Student: The target is Ribonuclease P protein component, from Chloroflexota.
Target sequence: MRRELRLRRPQDFQRLRREGRVYRRPGLLLSIAPNDLSHNRYGIIVGKRIGNAVQRNRLRRQLRAVLTTFHPQLEPGLDMVWIVQKPLKGQPYPVIVRTVNDLLLQAGLVDGTVIP
Starting design, a nanobody numbered straight along its chain: QVQLAESGGGLVQPGGSLRLSCSASGGSVEFYKRGWYRQAPGKQRELVASIGYLGSSNTNYADSVKGRFTISRDNVEKRVYLEMNNLKPEDTAVYYCNARRGSTEYWGQGTQVTVSS

Here is the predicted structure of the unmutated complex.
């Protein structure tokens, strides 16, 4: 995922925490707020309670890969923070894809079951 | 593609009131900043009022309408409103609603408001 598409600054995560609209599914939360950019930005939070460093990094890589595949079909101008919860730990990749798709659908950002 | 349509314009006497409505179709407008702009003959389009996706906690008004106009939004009905009170002849213009997110922007066709004796 390209560097400019990553939400990285602590103040941006804080803004999403305070002002984001939240959508949830078992294992994953999505917080969304508009930005003033010509592109979307994606942040990923995997808390220390989810697992050890190896497990957390694997989850980040998997989620980042899924978001990269959805990115081209999403309209620009949103900051999104994806927050991993315990039920996602150990789930196979297709379940992660479905969970992301379901949250995007719930938020009205995709028009149906669109799995890239 | 989002499509916007204004309604509620018309002729009103000075001191009167009107309520403009802006409907949206063809997509979600939930995360868009919404606004009302106006353009009088021979003048440039100017911002009247704007409202962020969080609603009443994030509103902005032109100085000329503060205290008289109120913007609001209803995300369920996909509508934005402009309540206009104590109207003055200088409020006469075509009023346009707007939806903006990042570099994406949509406009309605406009509705005429005329304030005259």
């Amino acid at each position: 995922m390209r560097r400019e598409l990553r939400l990285r600054r602590p103040q941006d995560f804080q803004r999403l925490r305070r002002e984001g609209r939240v959508y949830r599914r078992p294992g994953l939360l999505l917080s969304i707020a508009p930005n003033d950019l010509s592109h979307n930005r994606y942040g990923i939070i995997v808390g220390k309670r989810i697992g050890n460093a190896v497990q957390r990094n694997r989850l980040r890589r998997q989620l980042r890969a899924v978001l990269t595949t959805f990115h081209p079909q999403l309209e620009p101008g949103l900051d999104m923070v994806w927050i991993v919860q315990k039920p996602l730990k150990g789930q196979p990749y297709p379940v992660i894809v479905r969970t992301v798709n379901d949250l995007l659908l719930q938020a009205g950002l995709v028009d149906g079951t669109v799995i890239p | 593609q989002v499509q916007l349509a204004e309604s509620g314009g018309g002729l009103v006497q000075p001191g009167g009131s009107l309520r403009l409505s802006c409907s949206a179709s063809g997509g979600s407008v939930e995360f868009y900043k919404r606004g009302w702009y106006r353009q009088a003959p021979g003048k440039q389009r100017e911002l009247v009022a704007s409202i962020g996706y969080l609603g009443s906690s994030n509103t902005n008004y032109a100085d000329s309408v503060k205290g008289r106009f109120t913007i609001s939004r209803d995300n369920v009905e996909k509508r934005v409103y402009l309540e206009m009170n104590n109207l003055k002849p200088e409020d006469t213009a075509v009023y346009y609603c707007n939806a903006r997110r990042g570099s994406t922007e949509y406009w309605g066709q406009g509705t005429q408001v005329t304030v005259s004796s």

Tutor: Every structure and every binding outcome we discuss is computed; none has been measured.

Student: Start with F31→Y/Y32→I, both in CDR1. The binder's F31 lies against the target's R21, Y23, I32 and L78, and its Y32 hydrogen-bonds to the target's E75. Give me a call: keep, cut, or indifferent?

Tutor: Cut; predicted binding worsens. Neither new side chain is placed confidently, so there are no new contacts to read. Isoleucine cannot make Y32's side-chain hydrogen bond, which may be part of the cost, but the pair doesn't say which mutation matters.

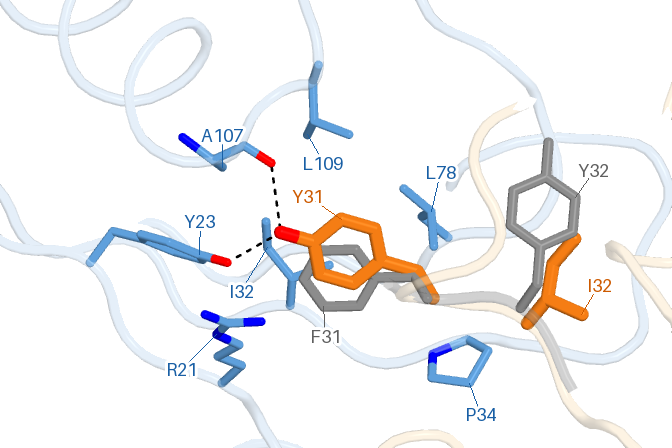
F31→Y/Y32→I, with the old side chains gray, the new ones orange and the target's residues, including Y23, I32 and L78, blue. The close-ups each come from a single predicted structure, whose polar contacts are dashed; the text counts only contacts that most of the models share.

Student: Next, R101→S in CDR3, on the unchanged starting design. R101 forms a salt bridge with the target's E75, hydrogen-bonds to the backbone of P76, and rests on G77 and L78. How would you characterise the impact on the bound state?

Tutor: The bound state is destabilised, according to the prediction. The model can't settle where S101 goes. Serine is much shorter and uncharged, so it probably gives up most of what the long arginine reached.

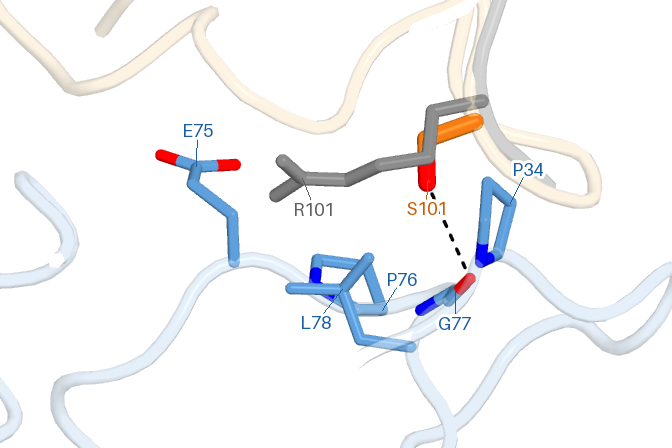
R101→S near the target's E75, P76, G77 and L78.

Student: Now Y53→R in CDR2. Y53 hydrogen-bonds to the backbone of the target's E19 and sits against A33 and P34. Claim: this variant and the working design, still the starting one, bind the target about equally. True or false?

Tutor: False; the variant is predicted to bind worse. R53 has no reliable position in the model. A likely reason is that a charged side chain is a poor swap for an aromatic ring beside nonpolar A33 and P34.

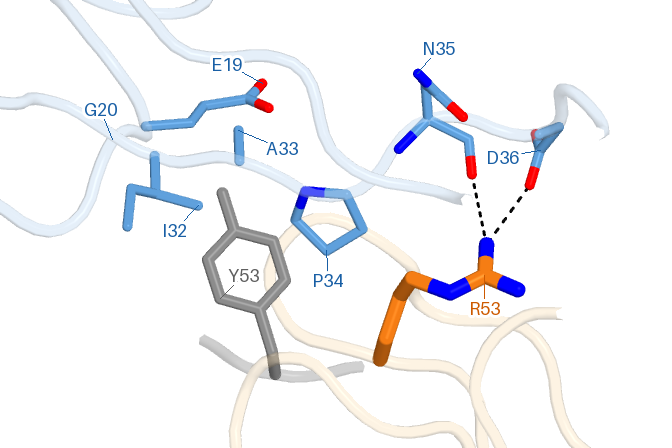
Y53→R near the target's E19, A33 and P34.

Student: Then L54→T/R101→L, one mutation in CDR2 and one in CDR3. L54 leans on the target's E19, and R101 has the E75 salt bridge and the P76, G77 and L78 contacts we just covered. Harmful or helpful?

Tutor: Helpful, by the prediction, so both mutations carry forward. T54 has no steady contact with the target. L101 gives up the salt bridge but lies against P34, G77 and L78. Leucine probably suits that nonpolar surface, though the pair can't tell us how the credit divides.

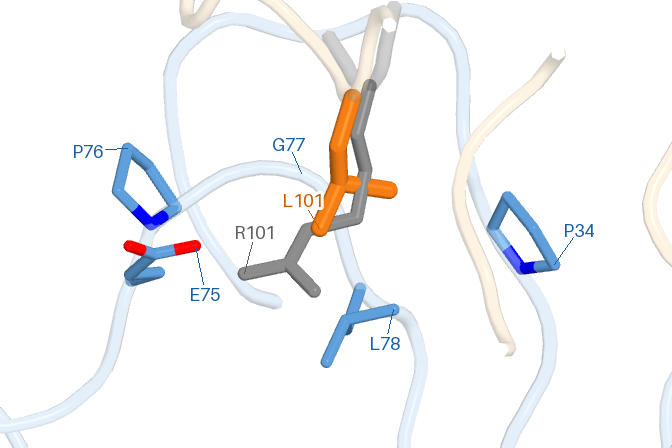
R101→L near the target's P34, E75, G77 and L78.

Student: With T54 and L101 in the working design, Y53→R comes up again. Y53 still has its hydrogen bond to the backbone of E19 and its contacts with A33 and P34. I hope you don't mind my asking, but does the mutation reduce how well the binder holds onto the target?

Tutor: Yes, the predicted hold is reduced, and by a lot. Again R53 can't be placed with confidence. The earlier inference still fits: arginine's charge is ill suited to this nonpolar patch.

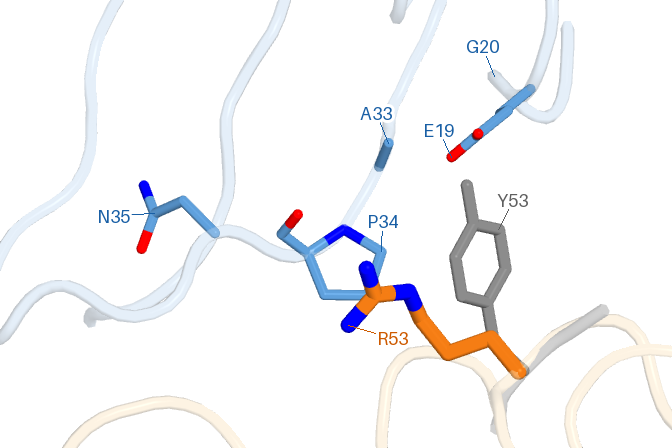
Y53→R, with the variant laid onto the earlier design's pose, near the target's E19, A33 and P34.

Student: Back to CDR1 for E30→L/F31→L. E30 forms a salt bridge with the target's R21, while F31 touches R21, Y23, I32, P34 and L78. Keep, cut, or indifferent?

Tutor: Cut; binding is predicted to worsen. Neither leucine has a dependable position. Leucine has no charge to pair with R21, and it isn't aromatic like F31. Either change could contribute, and this design doesn't separate them.

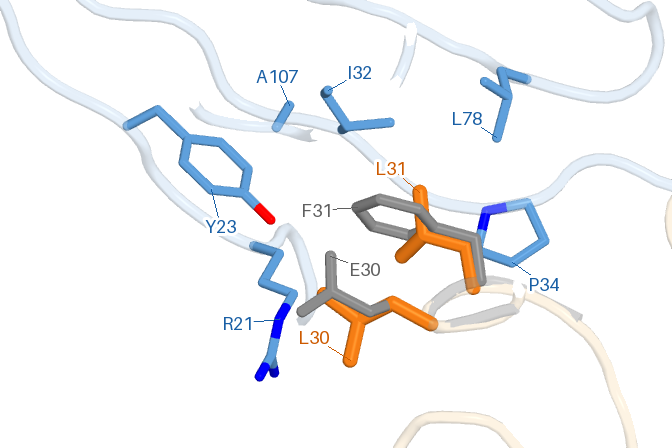
E30→L/F31→L near the target's R21, Y23, I32 and L78.

Student: Now Y53→F, which removes only the tyrosine's hydroxyl. Y53 has the same contacts as before: the backbone of E19, plus A33 and P34. What is the impact on the bound state?

Tutor: The model has the bound state stabilised, so F53 joins the working design. The hydrogen bond to E19 is gone, but F53 touches R21 as well as A33 and P34. F31 loses its contact with P34. Probably the less polar ring suits this surface better, enough to outweigh the lost hydrogen bond.

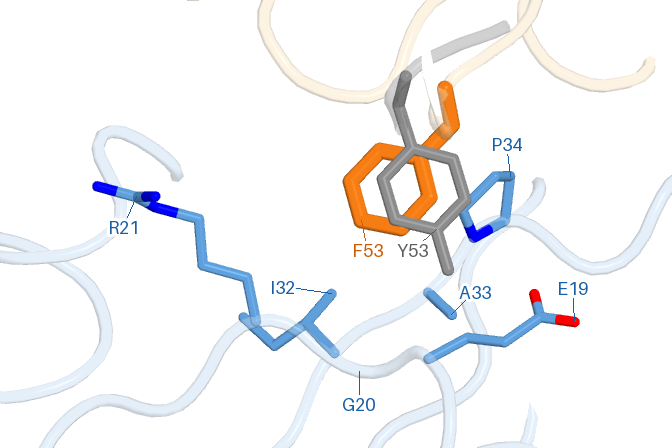
Y53→F near the target's E19, R21, A33 and P34.

Student: Next is F31→Y by itself. In the current working design, F31 touches the target's Y23, I32, L78 and L109. Claim: the variant and the working design bind about equally. True or false?

Tutor: True, about equally, as far as the prediction goes, so F31 stays. Y31 keeps I32, L78 and L109 and adds hydrogen bonds to Y23 and to the backbone of A107. The binder's S28 also gains one to the backbone of G108. Those extra bonds bring no predicted gain, perhaps because placing a polar hydroxyl there has its own cost.

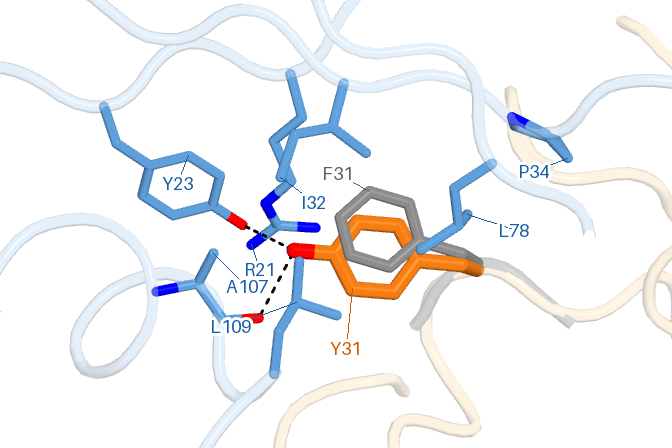
F31→Y near the target's Y23, I32, L78, A107 and L109.

Student: G27→R is also in CDR1. G27 has no steady contact with the target. Harmful or helpful?

Tutor: Helpful, on the computed ranking, and R27 is carried forward. It forms a salt bridge with the target's D111. Opposite charges meeting where the glycine offered no side chain is the likely reason.

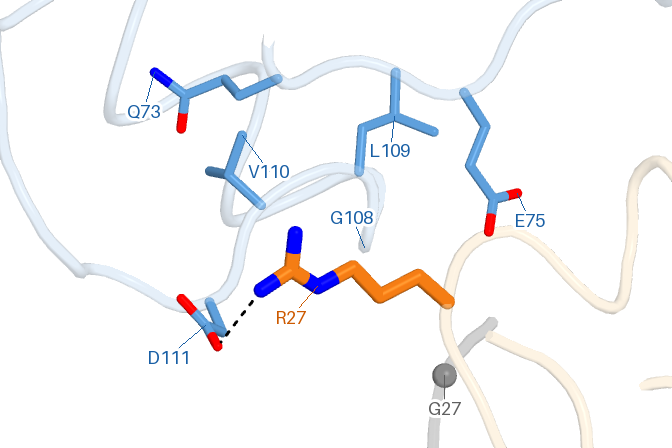
G27→R near the target's Q73, G108, L109 and D111.

Student: Now F53→Y/L101→R, which puts the starting residues back at both positions. F53 touches A33 and P34; L101 touches P34, G77 and L78. Does this reduce how well the binder holds on?

Tutor: Yes, the hold is expected to weaken. Yet contacts are added: Y53 regains the hydrogen bond to the backbone of E19 and also touches E19 itself, while R101 hydrogen-bonds to the backbone of P76. F31 also reaches R21, and the backbones of G102 and the target's N35 hydrogen-bond. So the contact list doesn't explain the loss. A cost for putting more polar side chains against nonpolar surface is a fair guess.

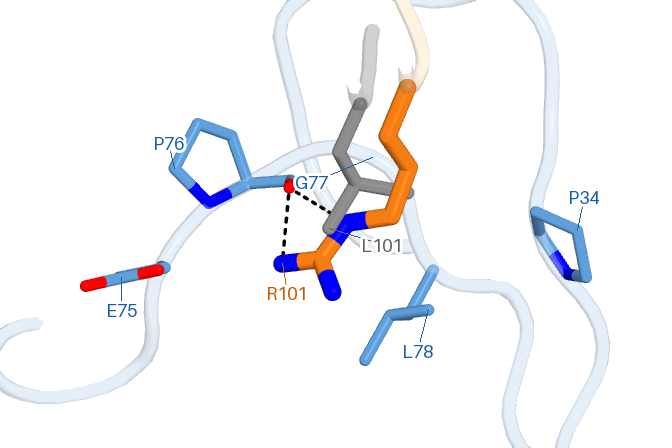
L101→R near the target's P34, E75, P76, G77 and L78.

Student: F31→L/S103→G pairs CDR1 with CDR3. F31 touches the target's I32, L78 and L109, and S103 only grazes L37 and S38. Keep, cut, or indifferent?

Tutor: Cut; the predicted loss is large. L31 keeps I32 and L78 but drops L109, and G103 has no steady contact. L101 also loses G77, while S28 gains a hydrogen bond to the backbone of G108. Losing the aromatic ring at 31 is a plausible cause, but S103→G changed too.

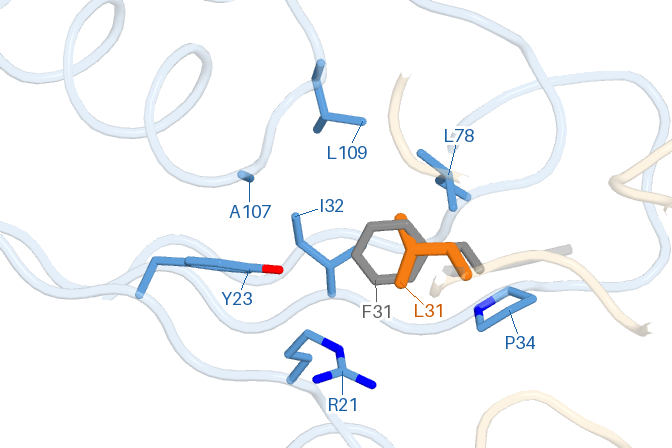
F31→L near the target's I32, L78 and L109.

Student: Then R27→I/T104→F. R27 holds the salt bridge with the target's D111, and T104, in CDR3, has a slight contact with P76. What happens to the bound state?

Tutor: It is destabilised in the prediction. I27 only brushes E75, whereas F104 settles against S38 and P76. The new phenylalanine contacts don't rescue the pair. Losing R27's charge pairing is the likelier cost, in line with the gain when R27 arrived alone.

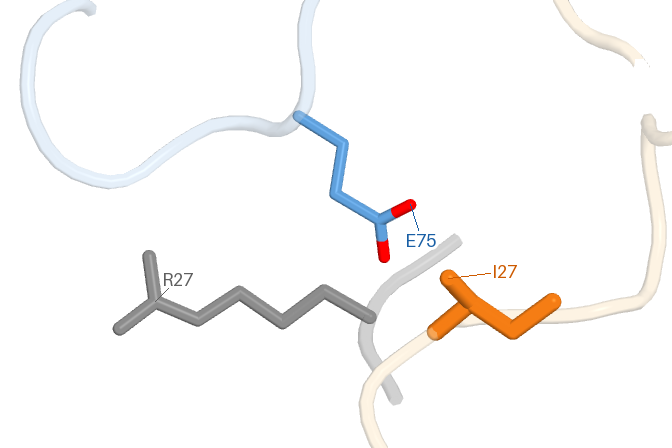
R27→I, with the old binder laid onto the new pose, near the target's E75.

Student: F31→Y/F53→L next. F31 touches I32, L78 and L109 on the target; F53 touches A33 and P34. Claim: this variant matches the working design. True or false?

Tutor: False; it is predicted to bind far worse. Y31 gains contact with Y23 and hydrogen bonds to Y23 and to the backbone of A107. L53 still touches A33 and P34, so the contacts don't account for the drop. F31→Y alone was neutral on an earlier working design, which points suspicion at the lost ring at 53 without proving it.

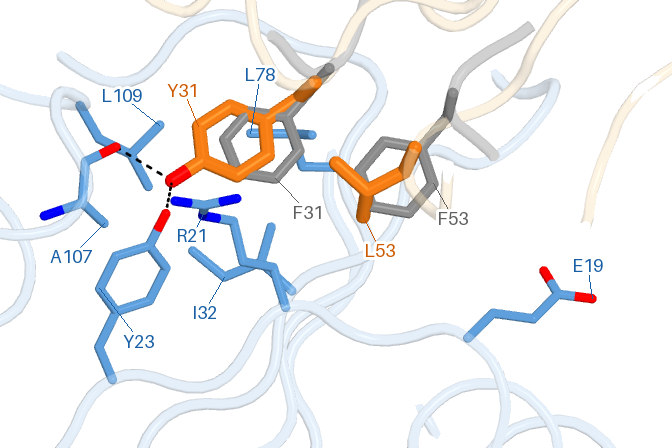
F31→Y/F53→L near the target's Y23, I32, L78, A107 and L109.

Student: Take F53→V alone, then. F53 still rests on A33 and P34. Harmful or helpful?

Tutor: Harmful, by a wide margin in the prediction. V53 keeps P34 but loses A33. F31 picks up R21, and the backbones of S103 and the target's L37 hydrogen-bond, yet neither makes up for it. Valine is smaller and has no ring, so it probably fills this site poorly.

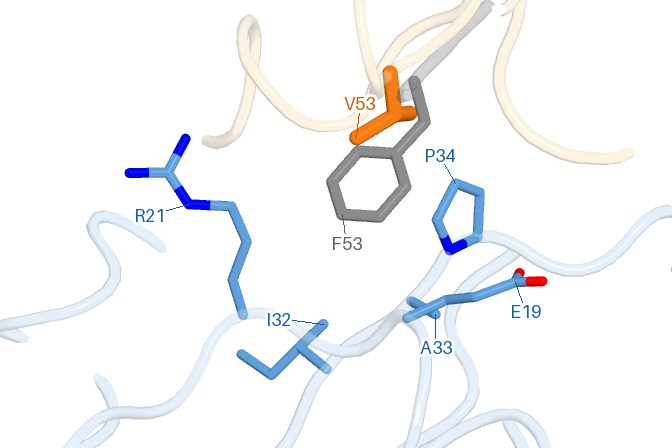
F53→V near the target's R21, I32, A33 and P34.

Student: And L101→F in CDR3? L101 touches P34, G77 and L78. Does the mutation reduce the binder's hold?

Tutor: Yes, the modelled hold drops sharply. F101 has no trustworthy placement. Phenylalanine is nonpolar too, so polarity isn't the issue; its greater bulk may be.

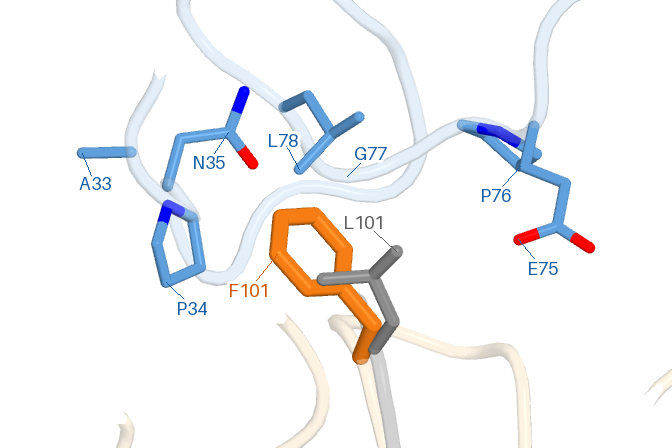
L101→F, with the variant laid onto the earlier design's pose, near the target's P34, G77 and L78.

Student: Now E30→D/T54→L. E30 has its salt bridge with the target's R21, and T54 now touches E19. Keep, cut, or indifferent?

Tutor: Keep; predicted binding improves, and both mutations carry forward. D30 retains the salt bridge with R21, and L54 still touches E19. The listed contacts are unchanged, so they don't explain the gain or show which mutation supplies it. Position 54 is also back to its starting residue.

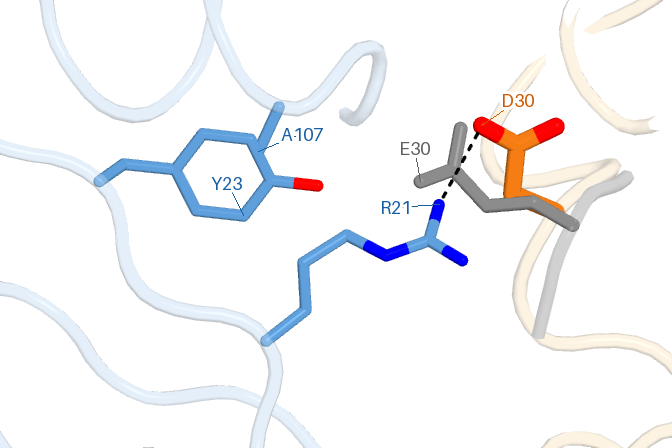
E30→D near the target's R21, Y23 and A107.

Student: G102→A/S103→D is in CDR3. G102 lightly meets the target's D36, L37 and G77; S103 does the same with L37 and S38. How does the bound state respond?

Tutor: It is essentially unaltered in the prediction, so the working design stays put. A102 grazes L37, P76 and G77, D103 only S38, and L101 loses P34. These were light contacts to begin with, which may be why little changes.

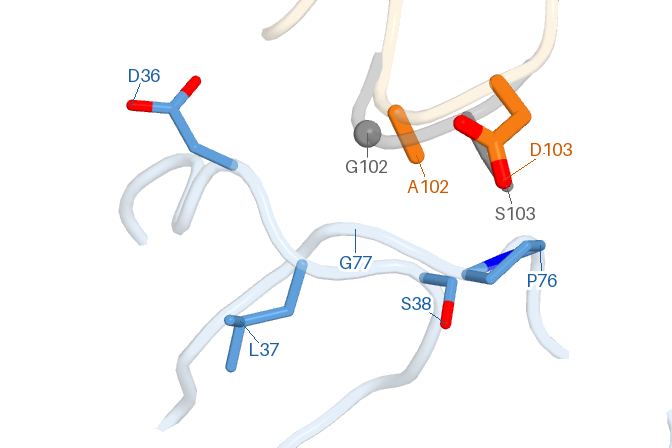
G102→A/S103→D near the target's D36, L37, S38, P76 and G77.

Student: What about G102→D/Y106→W? G102 has those same light contacts, and Y106 just meets the target's E75. Claim: the variant and the working design bind about equally. True or false?

Tutor: False; the variant is predicted to bind far worse. D102 brushes D36, L37 and S38, and W106 has no steady contact. Elsewhere, R27 loses a hydrogen bond to the backbone of Q73, and L101 loses P34. Placing D102 near the like-charged D36 may hurt, but Y106→W could be responsible instead.

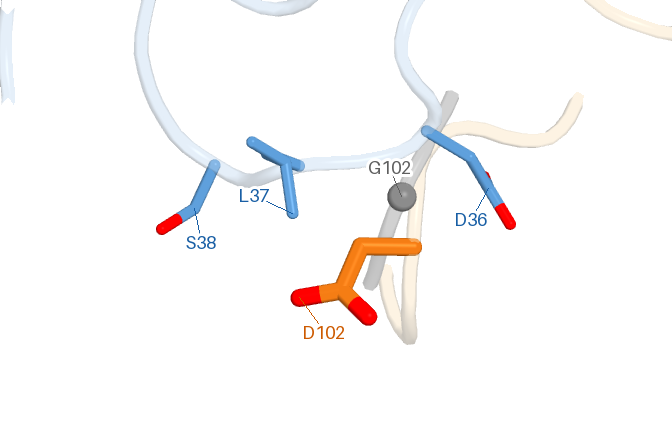
G102→D, with the old binder laid onto the new pose, near the target's D36, L37 and S38.

Student: Finally, G102→A alone, from the same light contacts with D36, L37 and G77. Harmful or helpful?

Tutor: Neither, apparently; predicted binding is about the same. A102 lightly touches L37, S38, P76 and G77, and L101 again loses P34. One added methyl group seems to be tolerated. It also shows that losing the L101–P34 contact needn't be costly.

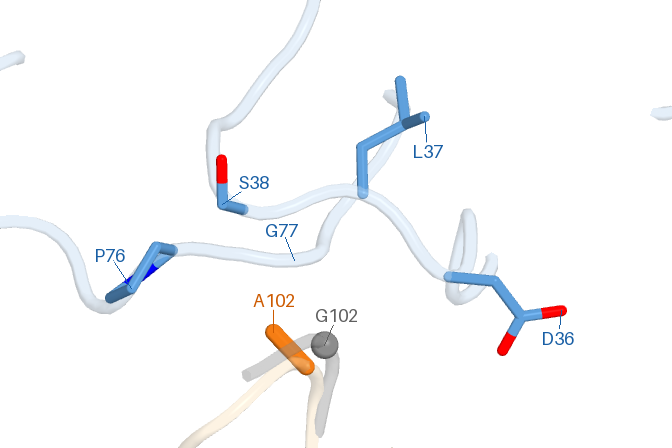
G102→A near the target's D36, L37, S38, P76 and G77.

Student: So which design is the overall best?

Tutor: The working design that took on D30 and L54. It differs from the start by G27→R, E30→D, Y53→F and R101→L, and is predicted to bind far better than the start.
Final design: QVQLAESGGGLVQPGGSLRLSCSASGRSVDFYKRGWYRQAPGKQRELVASIGFLGSSNTNYADSVKGRFTISRDNVEKRVYLEMNNLKPEDTAVYYCNARLGSTEYWGQGTQVTVSS

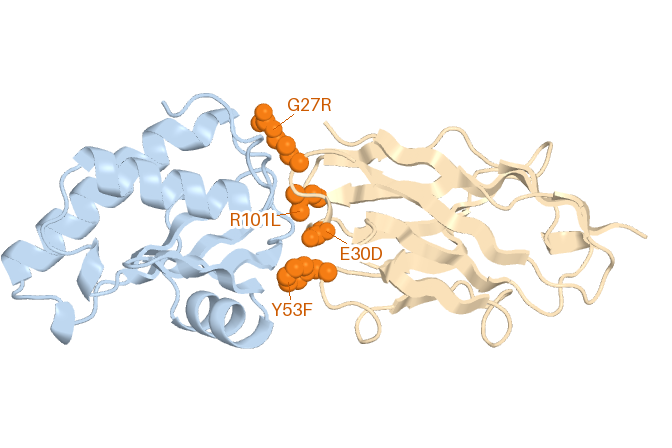
The whole final complex, with the target pale blue, the binder pale orange and the side chains that differ from the start as orange spheres.

Student: What does this target want from a binder, then?

Tutor: The predictions favor an aromatic, nonpolar side chain at 53, against the target's A33 and P34. Phenylalanine beat tyrosine in a direct swap; arginine failed twice, valine failed alone, and leucine failed in a pair.

At 101, they favor leucine beside P34, G77 and L78. Serine and phenylalanine each lost alone. Leucine's edge over arginine is less certain, because those swaps always came with another mutation.

Charge helps at the edges. R27 pairs with D111 and gained on its own. An acid at 30 pairs with R21, though whether aspartate beats glutamate isn't isolated.

At 31, keep an aromatic residue near I32, L78 and L109. Tyrosine was neutral alone; leucine lost in both designs that had it, each time with a partner. Y32, which hydrogen-bonds to E75, is worth keeping provisionally, since it was changed only once, in a losing pair.

Position 54 stays open: threonine and leucine each arrived in an improving pair. At 102, glycine or alanine looks fine, while aspartate is a risk seen only alongside Y106→W.

So avoid charge or lost aromaticity at 53, a very short or bulky side chain at 101, and giving up the charge pairs with R21 and D111. And don't judge by contact counts alone: several variants gained contacts without any predicted gain in binding.